The target is the bacterial large ribosomal subunit protein bL21.

Target sequence: MFAIIEVKGHQYKVENGQVITTEKIDEEVGKEIEIKNTLLFYDGKELQVGKPYLNKTIKARVLEHFKGPKIVDFKYTPKKRYRKKRGHRQNLTKLQIVF

Starting nanobody, numbered sequentially along the chain: QVQLQESGGGLVQAGGSLRLSCAASGQTDSIDFMGWFRQAPGKEREFVALIDLDDGNTYYADSVQGRFTISRDNAETTVYLQMNSLKPEDTAVYYCAAMSIQRIKRVNRFGYWGQGTQVTVSS

In silico complex, binder last:
Amino acid sequence: MFAIIEVKGHQYKVENGQVITTEKIDEEVGKEIEIKNTLLFYDGKELQVGKPYLNKTIKARVLEHFKGPKIVDFKYTPKKRYRKKRGHRQNLTKLQIVF
Amino acid sequence: QVQLQESGGGLVQAGGSLRLSCAASGQTDSIDFMGWFRQAPGKEREFVALIDLDDGNTYYADSVQGRFTISRDNAETTVYLQMNSLKPEDTAVYYCAAMSIQRIKRVNRFGYWGQGTQVTVSS
């Protein structure tokens, strides 16, 4: 049993109970949300493909909000010695998928 | 863009075998799944078999489990459907499908479909 879902413009292959990391979802930890954009669903017997989305709602539980690893972009400009002026960290959310 | 070409369809007697092929061309390095669907006259298109090209896992509809085998050519983006112990109810147009998971930005197209190949199983 698995699905292909779309969350925040990214797509994920997910199984029941799987934890995925997405861009931050503005909902409280512990809240159960509905994922409306399901592209493919396999129930163990039949597989459905959306055009582009199925009329299938998948739920997910918000487990955690956190910042991702610091990413440093090294750019050289003439006459500058600093390779690193600032880092950035993505705001991320862990979701547990519930079929 | 991806183009899919099916081959191998035809007429076969019940209990016989056929092997379908589907060759993908174009931007094939982004394809994550390939598989087969079928549509009999007056019925909706139904799932037959799927292979995940990343991990090699295969998935089958109950109606074909144990009779059909999906496989891939490791060197090319080509998949096969070996159909054994064919029954008249397997008569349909068989469509190849390919699907891509978009991990960075939303795109307009999730899946690609071939034009189909007819399989006819006579009693």

All structures and changes in binding described here were computed from modelled interfaces, and none was measured.

## Design 1

Y59D and F110Y together were expected to hurt binding badly. In the starting nanobody, the first baseline, Y59 in CDR2 lay against the target's F2 and Y42, while F110 in CDR3 covered its I4, L39, L40 and V49. The variant could not be placed confidently. Both replacements brought polarity to hydrophobic contacts, so either could have been responsible.

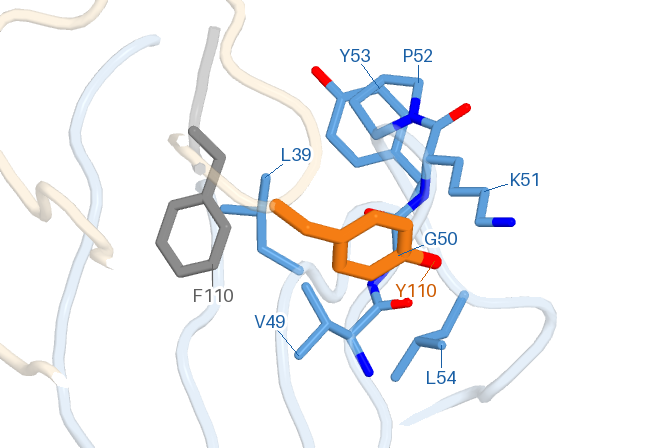
F110Y is overlaid on the earlier pose near target L39, V49 and Y53, with the old side chain gray, the new one orange and target residues blue. These views use one predicted model apiece and draw its polar contacts as dashes; some don't hold up in repeat predictions, and the text doesn't count them.

## Design 2

The CDR2 replacements L50T and D52S were also expected to hurt severely. L50 had touched the target's L47, and D52 had formed a salt bridge with its K13. No reliable pose emerged. The smaller, neutral side chains may have offered too little in place of that packing and charge pairing.

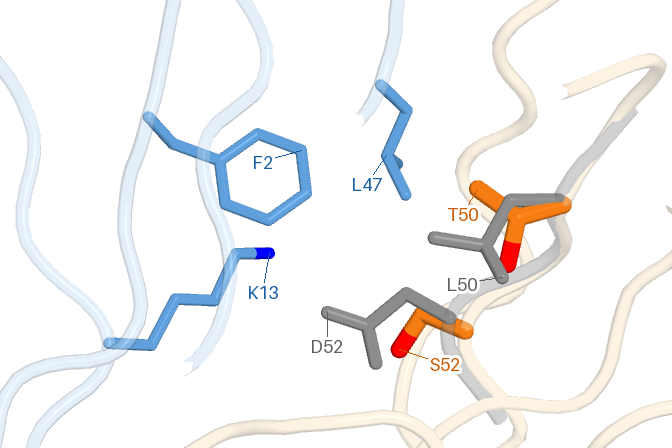
L50T and D52S are overlaid on the earlier pose beside target F2, K13 and L47.

## Design 3

Combining L50A with I104L was expected to hurt considerably. Alanine only grazed the target's L47, which leucine had reached well. In CDR3, the backbone hydrogen bond from position 104 to target H10 disappeared, as did those from binder R103 to H10 and binder Q102 to target Q11. Weaker packing, a disturbed loop or both could explain the loss.

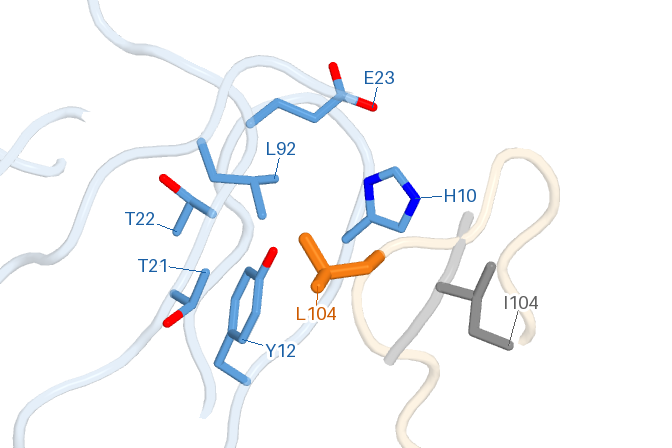
I104L appears near target H10, Y12 and E23, with the old binder overlaid on the new pose.

## Design 4

Three CDR3 replacements, R103Q, R106F and F110M, were expected to help, and this design became the baseline. None of the new residues held a steady contact. R103's backbone bond to target H10 was gone, along with R106's salt bridge to target E6, its hydrogen bond to Y53, and F110's hydrophobic contacts.

The pose shifted, however. Binder D52 added packing against target K13, and the framework gained backbone hydrogen bonds from Y60 to target Y42 and from D62 to target K45. Binder F37 and M99 left target V49, and Q102 lost its backbone pairing with target Q11. The benefit may have come from this reseating, but no single replacement could be credited.

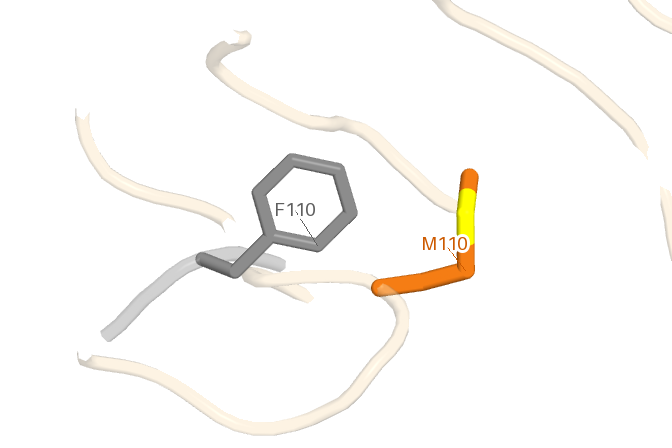
F110M is shown with the old binder overlaid on the new pose and no target residue near enough to draw.

## Design 5

D52K with Y59D was expected to hurt greatly, and the model found no convincing pose. Binder D52 had paired with target K13, so lysine set like charges together. Aspartate at 59 removed a ring that touched target F2 and Y42 and, in this baseline, also hydrogen-bonded to K13. Both changes were plausible liabilities.

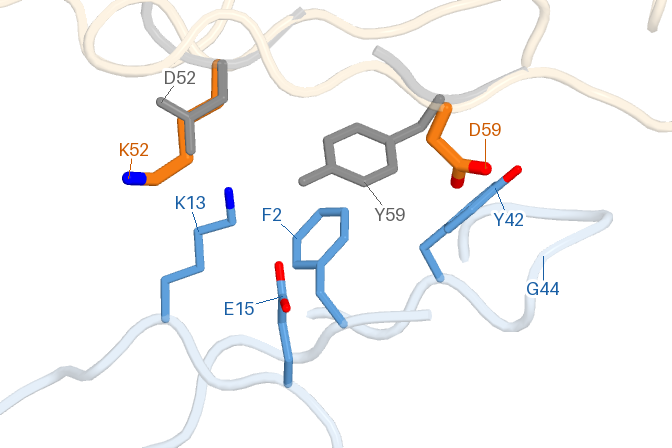
Y59D and D52K are overlaid on the earlier pose near target F2, K13, E15 and Y42.

## Design 6

Y59I and I104F were expected to hurt by a wide margin. Isoleucine kept position 59 hydrophobic but lacked tyrosine's flat ring and hydroxyl. Binder I104 now rested against target L39 and L40, where phenylalanine may have been too bulky. With the pose uncertain, neither explanation could be checked.

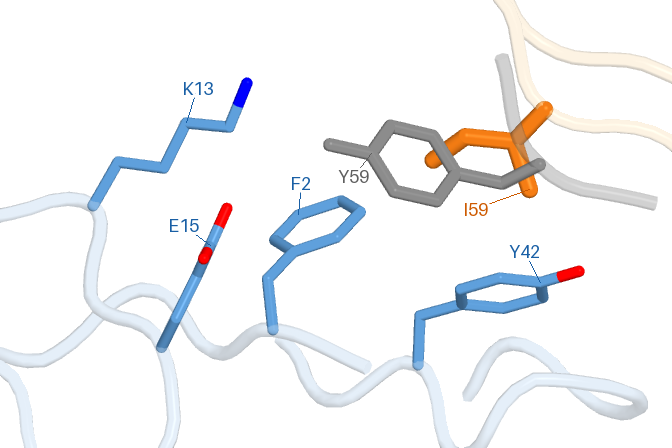
Y59I is shown with target F2, K13, E15 and Y42.

## Design 7

Pairing Y59E with R109L was expected to hurt heavily and gave no dependable pose. R109 in CDR3 had touched target V49 and K51, with its positive charge close to that lysine. Leucine removed this potential repulsion, but any relief may have been outweighed by putting a carboxylate where Y59 had met the target's aromatic rings.

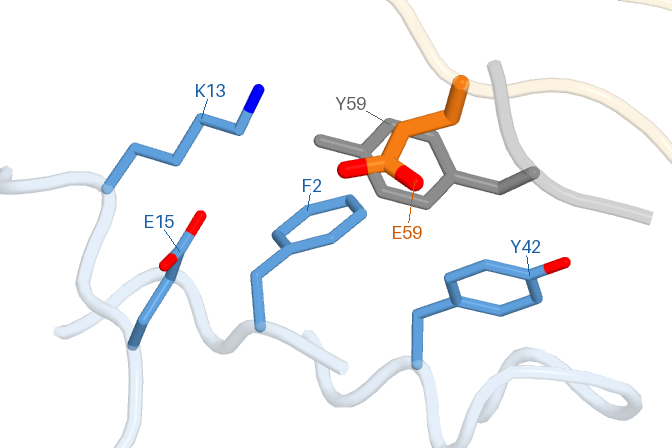
Y59E is shown among target F2, K13, E15 and Y42.

## Design 8

L50M and Y59W were expected to do substantial harm to binding. Binder L50 only brushed target F2 in this baseline, while Y59 sat against F2 and Y42. Both replacements preserved hydrophobic character, yet the complex could not be modelled with confidence. Shape may have mattered as much as chemistry here.

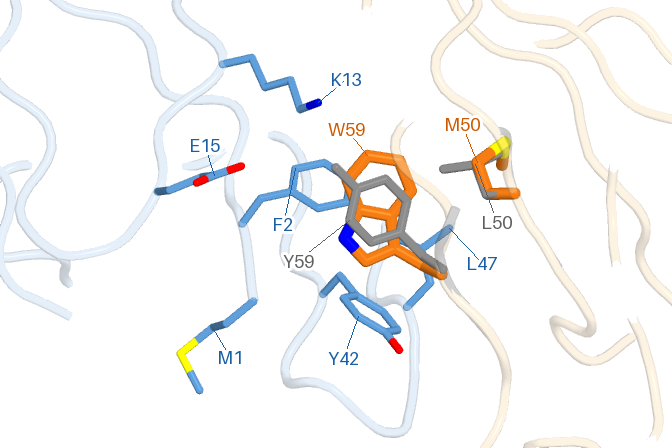
Y59W and L50M are overlaid on the earlier pose near target F2, K13, Y42 and L47.

## Design 9

In CDR3, I101H and Q102S were expected to hurt markedly. I101 had lain against target I4 and Q11, whereas Q102 made only a glancing contact with Q11. No trustworthy pose remained. A polar ring beside the hydrophobic I4 was the likelier problem, though serine could also have altered the loop.

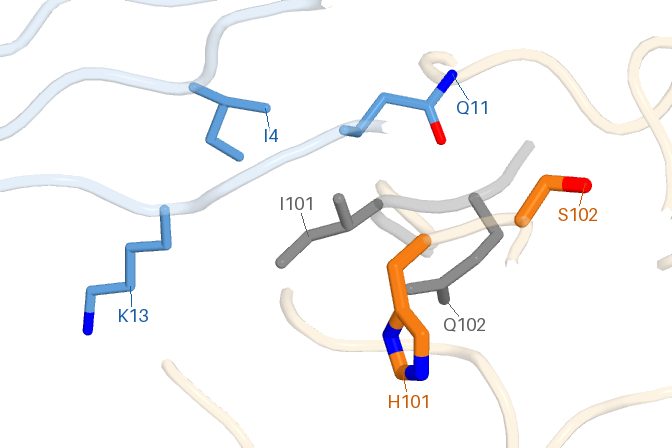
I101H and Q102S are shown beside target I4, Q11 and K13.

## Design 10

D52Y and R109G were expected to help, and both were carried into a new baseline. Tyrosine gave up the salt bridge to target K13 but kept the packing, a natural role for a ring beside lysine's long chain. Glycine only skimmed target V49 and G50, and removed the positive charge near K51.

Binder D55 also lost its salt bridge to K13, and M99 its contact with target L40. Those salt bridges therefore seemed dispensable. The gain could have come from the ring, from reduced repulsion or from both.

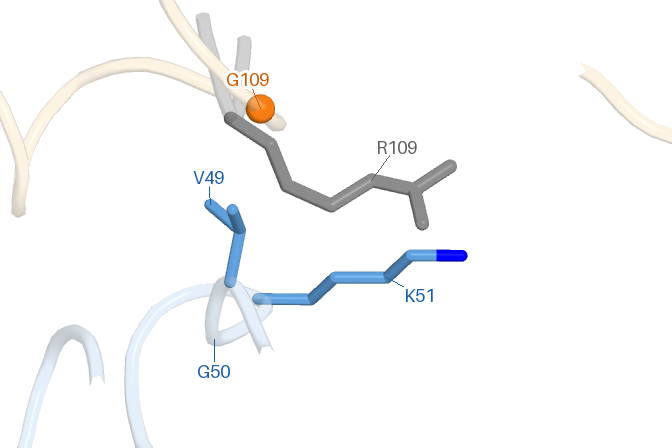
R109G is shown next to target V49, G50 and K51.

## Design 11

Y52E with Y59L was expected to hurt sharply. These replacements removed the ring against target K13 and the ring against target F2 and Y42. Glutamate could in principle have paired with the lysine, and leucine was still hydrophobic, but together they yielded no credible pose.

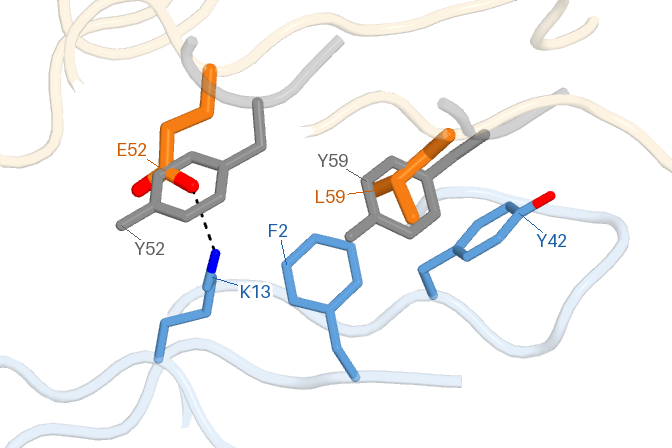
Y59L and Y52E are shown with target F2, K13 and Y42.

## Design 12

L50V and G109S, both modest changes, were expected to hurt a great deal, and the binder's placement became uncertain. Valine may have been too short to keep L50's contact with target L47. Serine added a side chain where glycine had passed close to target V49 and G50, possibly restricting the loop.

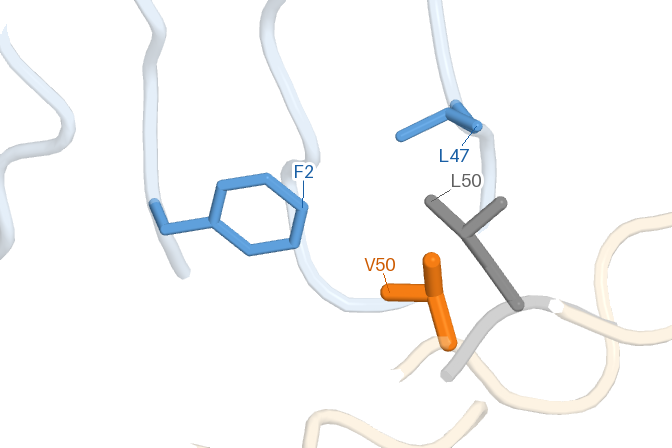
L50V is shown near target F2 and L47.

## Design 13

F106R and M110F restored two starting residues and were expected to help, so the baseline moved to this design. Position 106 had no persistent target contact before or after. At 110, methionine's faint contact with target V49 gave way to phenylalanine resting on target L47, and binder K105 gained contact with target P52. Better hydrophobic packing was a reasonable explanation, although the arginine may have contributed indirectly.

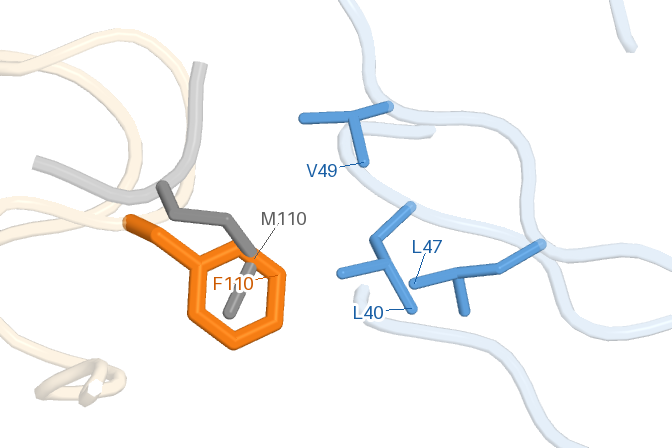
M110F is shown beside target L40, L47 and V49.

## Design 14

I101E and Q102N were expected to hurt strongly, leaving no well-defined pose. Glutamate placed a charge where isoleucine had met target I4 and Q11, while asparagine shortened a residue that scarcely reached Q11. As in design 9, losing the hydrophobic side chain at 101 was the more likely cause, though it was not isolated.

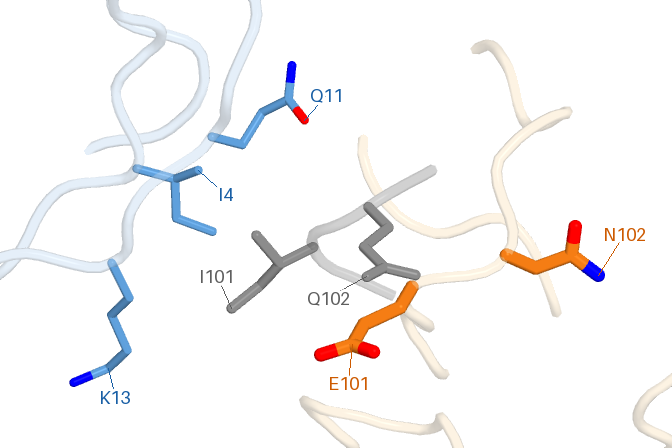
I101E and Q102N are overlaid on the earlier pose near target I4, Q11 and K13.

## Design 15

Together, L50I, Y52M and Y59R in CDR2 were expected to hurt badly. Position 50 switched from target L47 to F2, and methionine stayed against target K13. Arginine kept contact with F2 and formed a salt bridge with target E15, but lost Y42. Binder D55 also regained its salt bridge to K13. The added charge pairs apparently did not compensate for the altered packing.

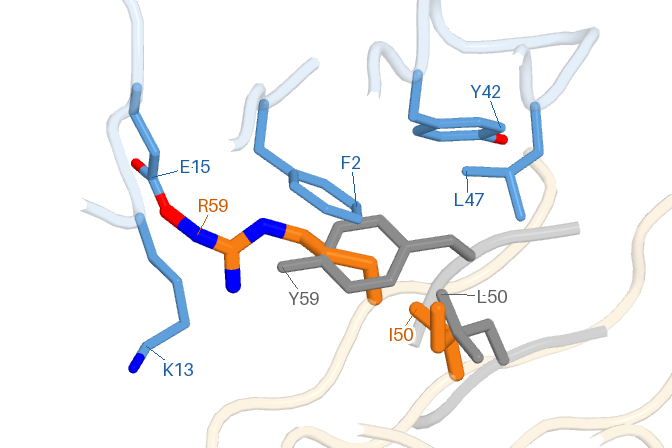
Y59R and L50I are shown with target F2, K13, E15, Y42 and L47.

## Design 16

L50K with Y52T was expected to hurt severely. Lysine brought a charge to the contact with target L47, and threonine left much less surface to lay against target K13. Either could have upset the interface, for which no reliable arrangement was found.

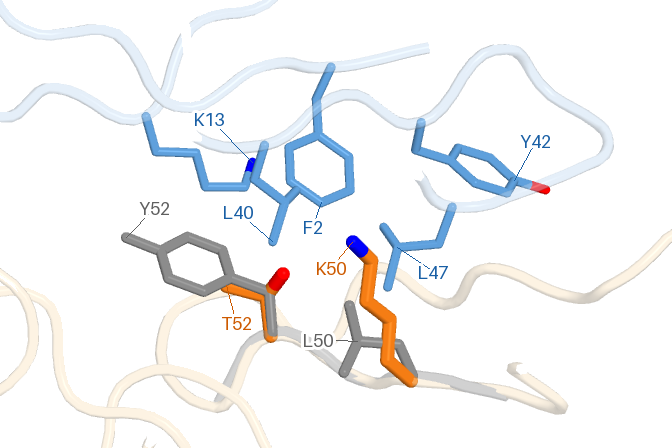
L50K and Y52T are overlaid on the earlier pose near target F2, K13 and L47.

## Design 17

Y52N and Y59W were expected to hurt considerably, with the pose again unresolved. Asparagine removed the ring beside target K13, and tryptophan enlarged the one against target F2 and Y42. Tryptophan had fared poorly with a different partner in design 8, suggesting that aromatic character alone was not enough at 59.

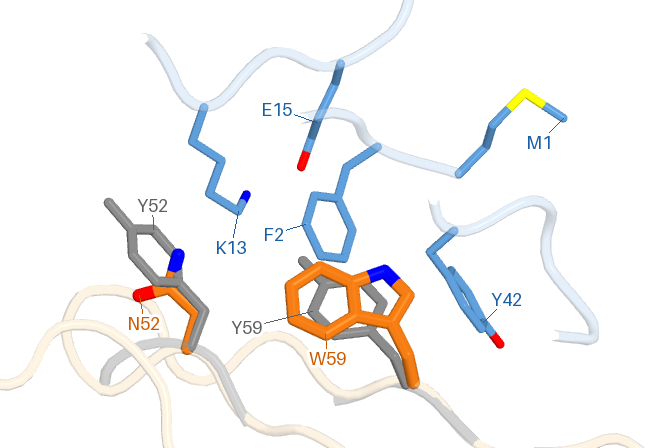
Y59W and Y52N are overlaid on the earlier pose near target F2, K13 and Y42.

## Design 18

Y59M, Q102L and I104L were expected to hurt greatly. Methionine still touched target F2 and Y42, and position 102 remained marginal against target Q11. Leucine at 104 kept target I4 and L39 but lost L40, while binder L50 lost target L47. These losses pointed to a poorer fit but did not fully explain so large a decline.

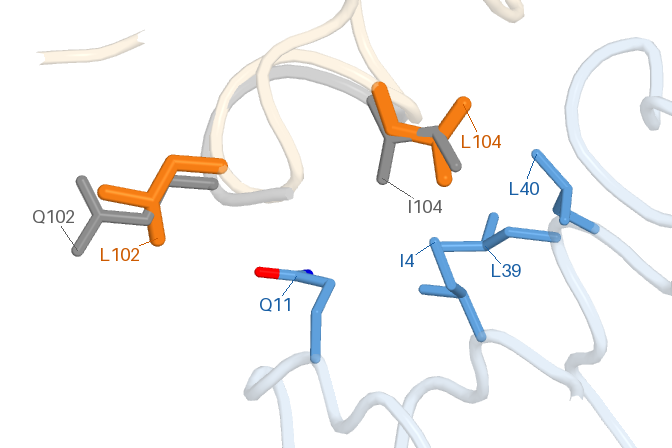
I104L and Q102L are shown near target I4, Q11, L39 and L40.

## What the predictions favor

Design 13 was the best overall, with a confidently modelled interface and predicted binding far better than the start. Its net replacements were D52Y, R103Q and R109G.

Final sequence: QVQLQESGGGLVQAGGSLRLSCAASGQTDSIDFMGWFRQAPGKEREFVALIYLDDGNTYYADSVQGRFTISRDNAETTVYLQMNSLKPEDTAVYYCAAMSIQQIKRVNGFGYWGQGTQVTVSS

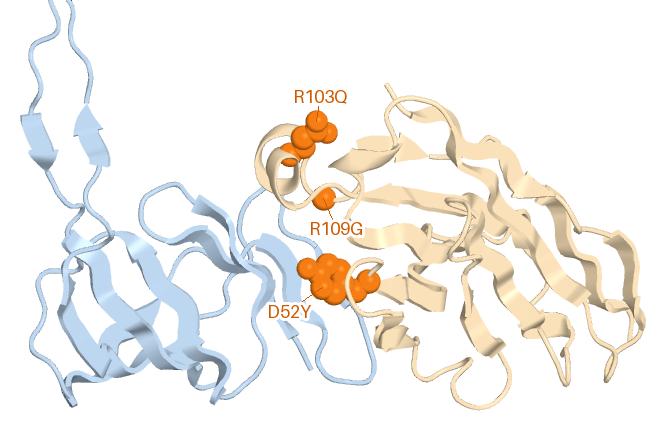
The final complex shows the target in pale blue, the binder in pale orange and the side chains that differ from the start as orange spheres.

The predictions favored close hydrophobic and aromatic packing across the target's strands. Binder F33 met target F2, I4 and K13, Y52 met K13, and Y59 met F2 and Y42. Binder F47, L50 and F110 gathered around target L47. In CDR3, M99, I101 and I104 covered target I4, with I104 extending to L39 and L40.

Polar contacts completed the modelled interface. Binder Y60 and D62 made backbone hydrogen bonds to target Y42 and K45, while binder K105 formed a salt bridge with target E6 and a hydrogen bond with Y53.

The favored side chains were tyrosine at 52 and 59, leucine at 50, isoleucine at 101 and 104, phenylalanine at 110, and glycine at 109, which kept positive charge away from target K51. Every design that changed 50, 59, 101 or 104 was expected to hurt greatly, even with conservative replacements. Because replacements always came in groups, these preferences remain inferences. The predictions argue against putting charge on the hydrophobic contacts, reshaping the side chains that make them, or trading their packing for extra salt bridges.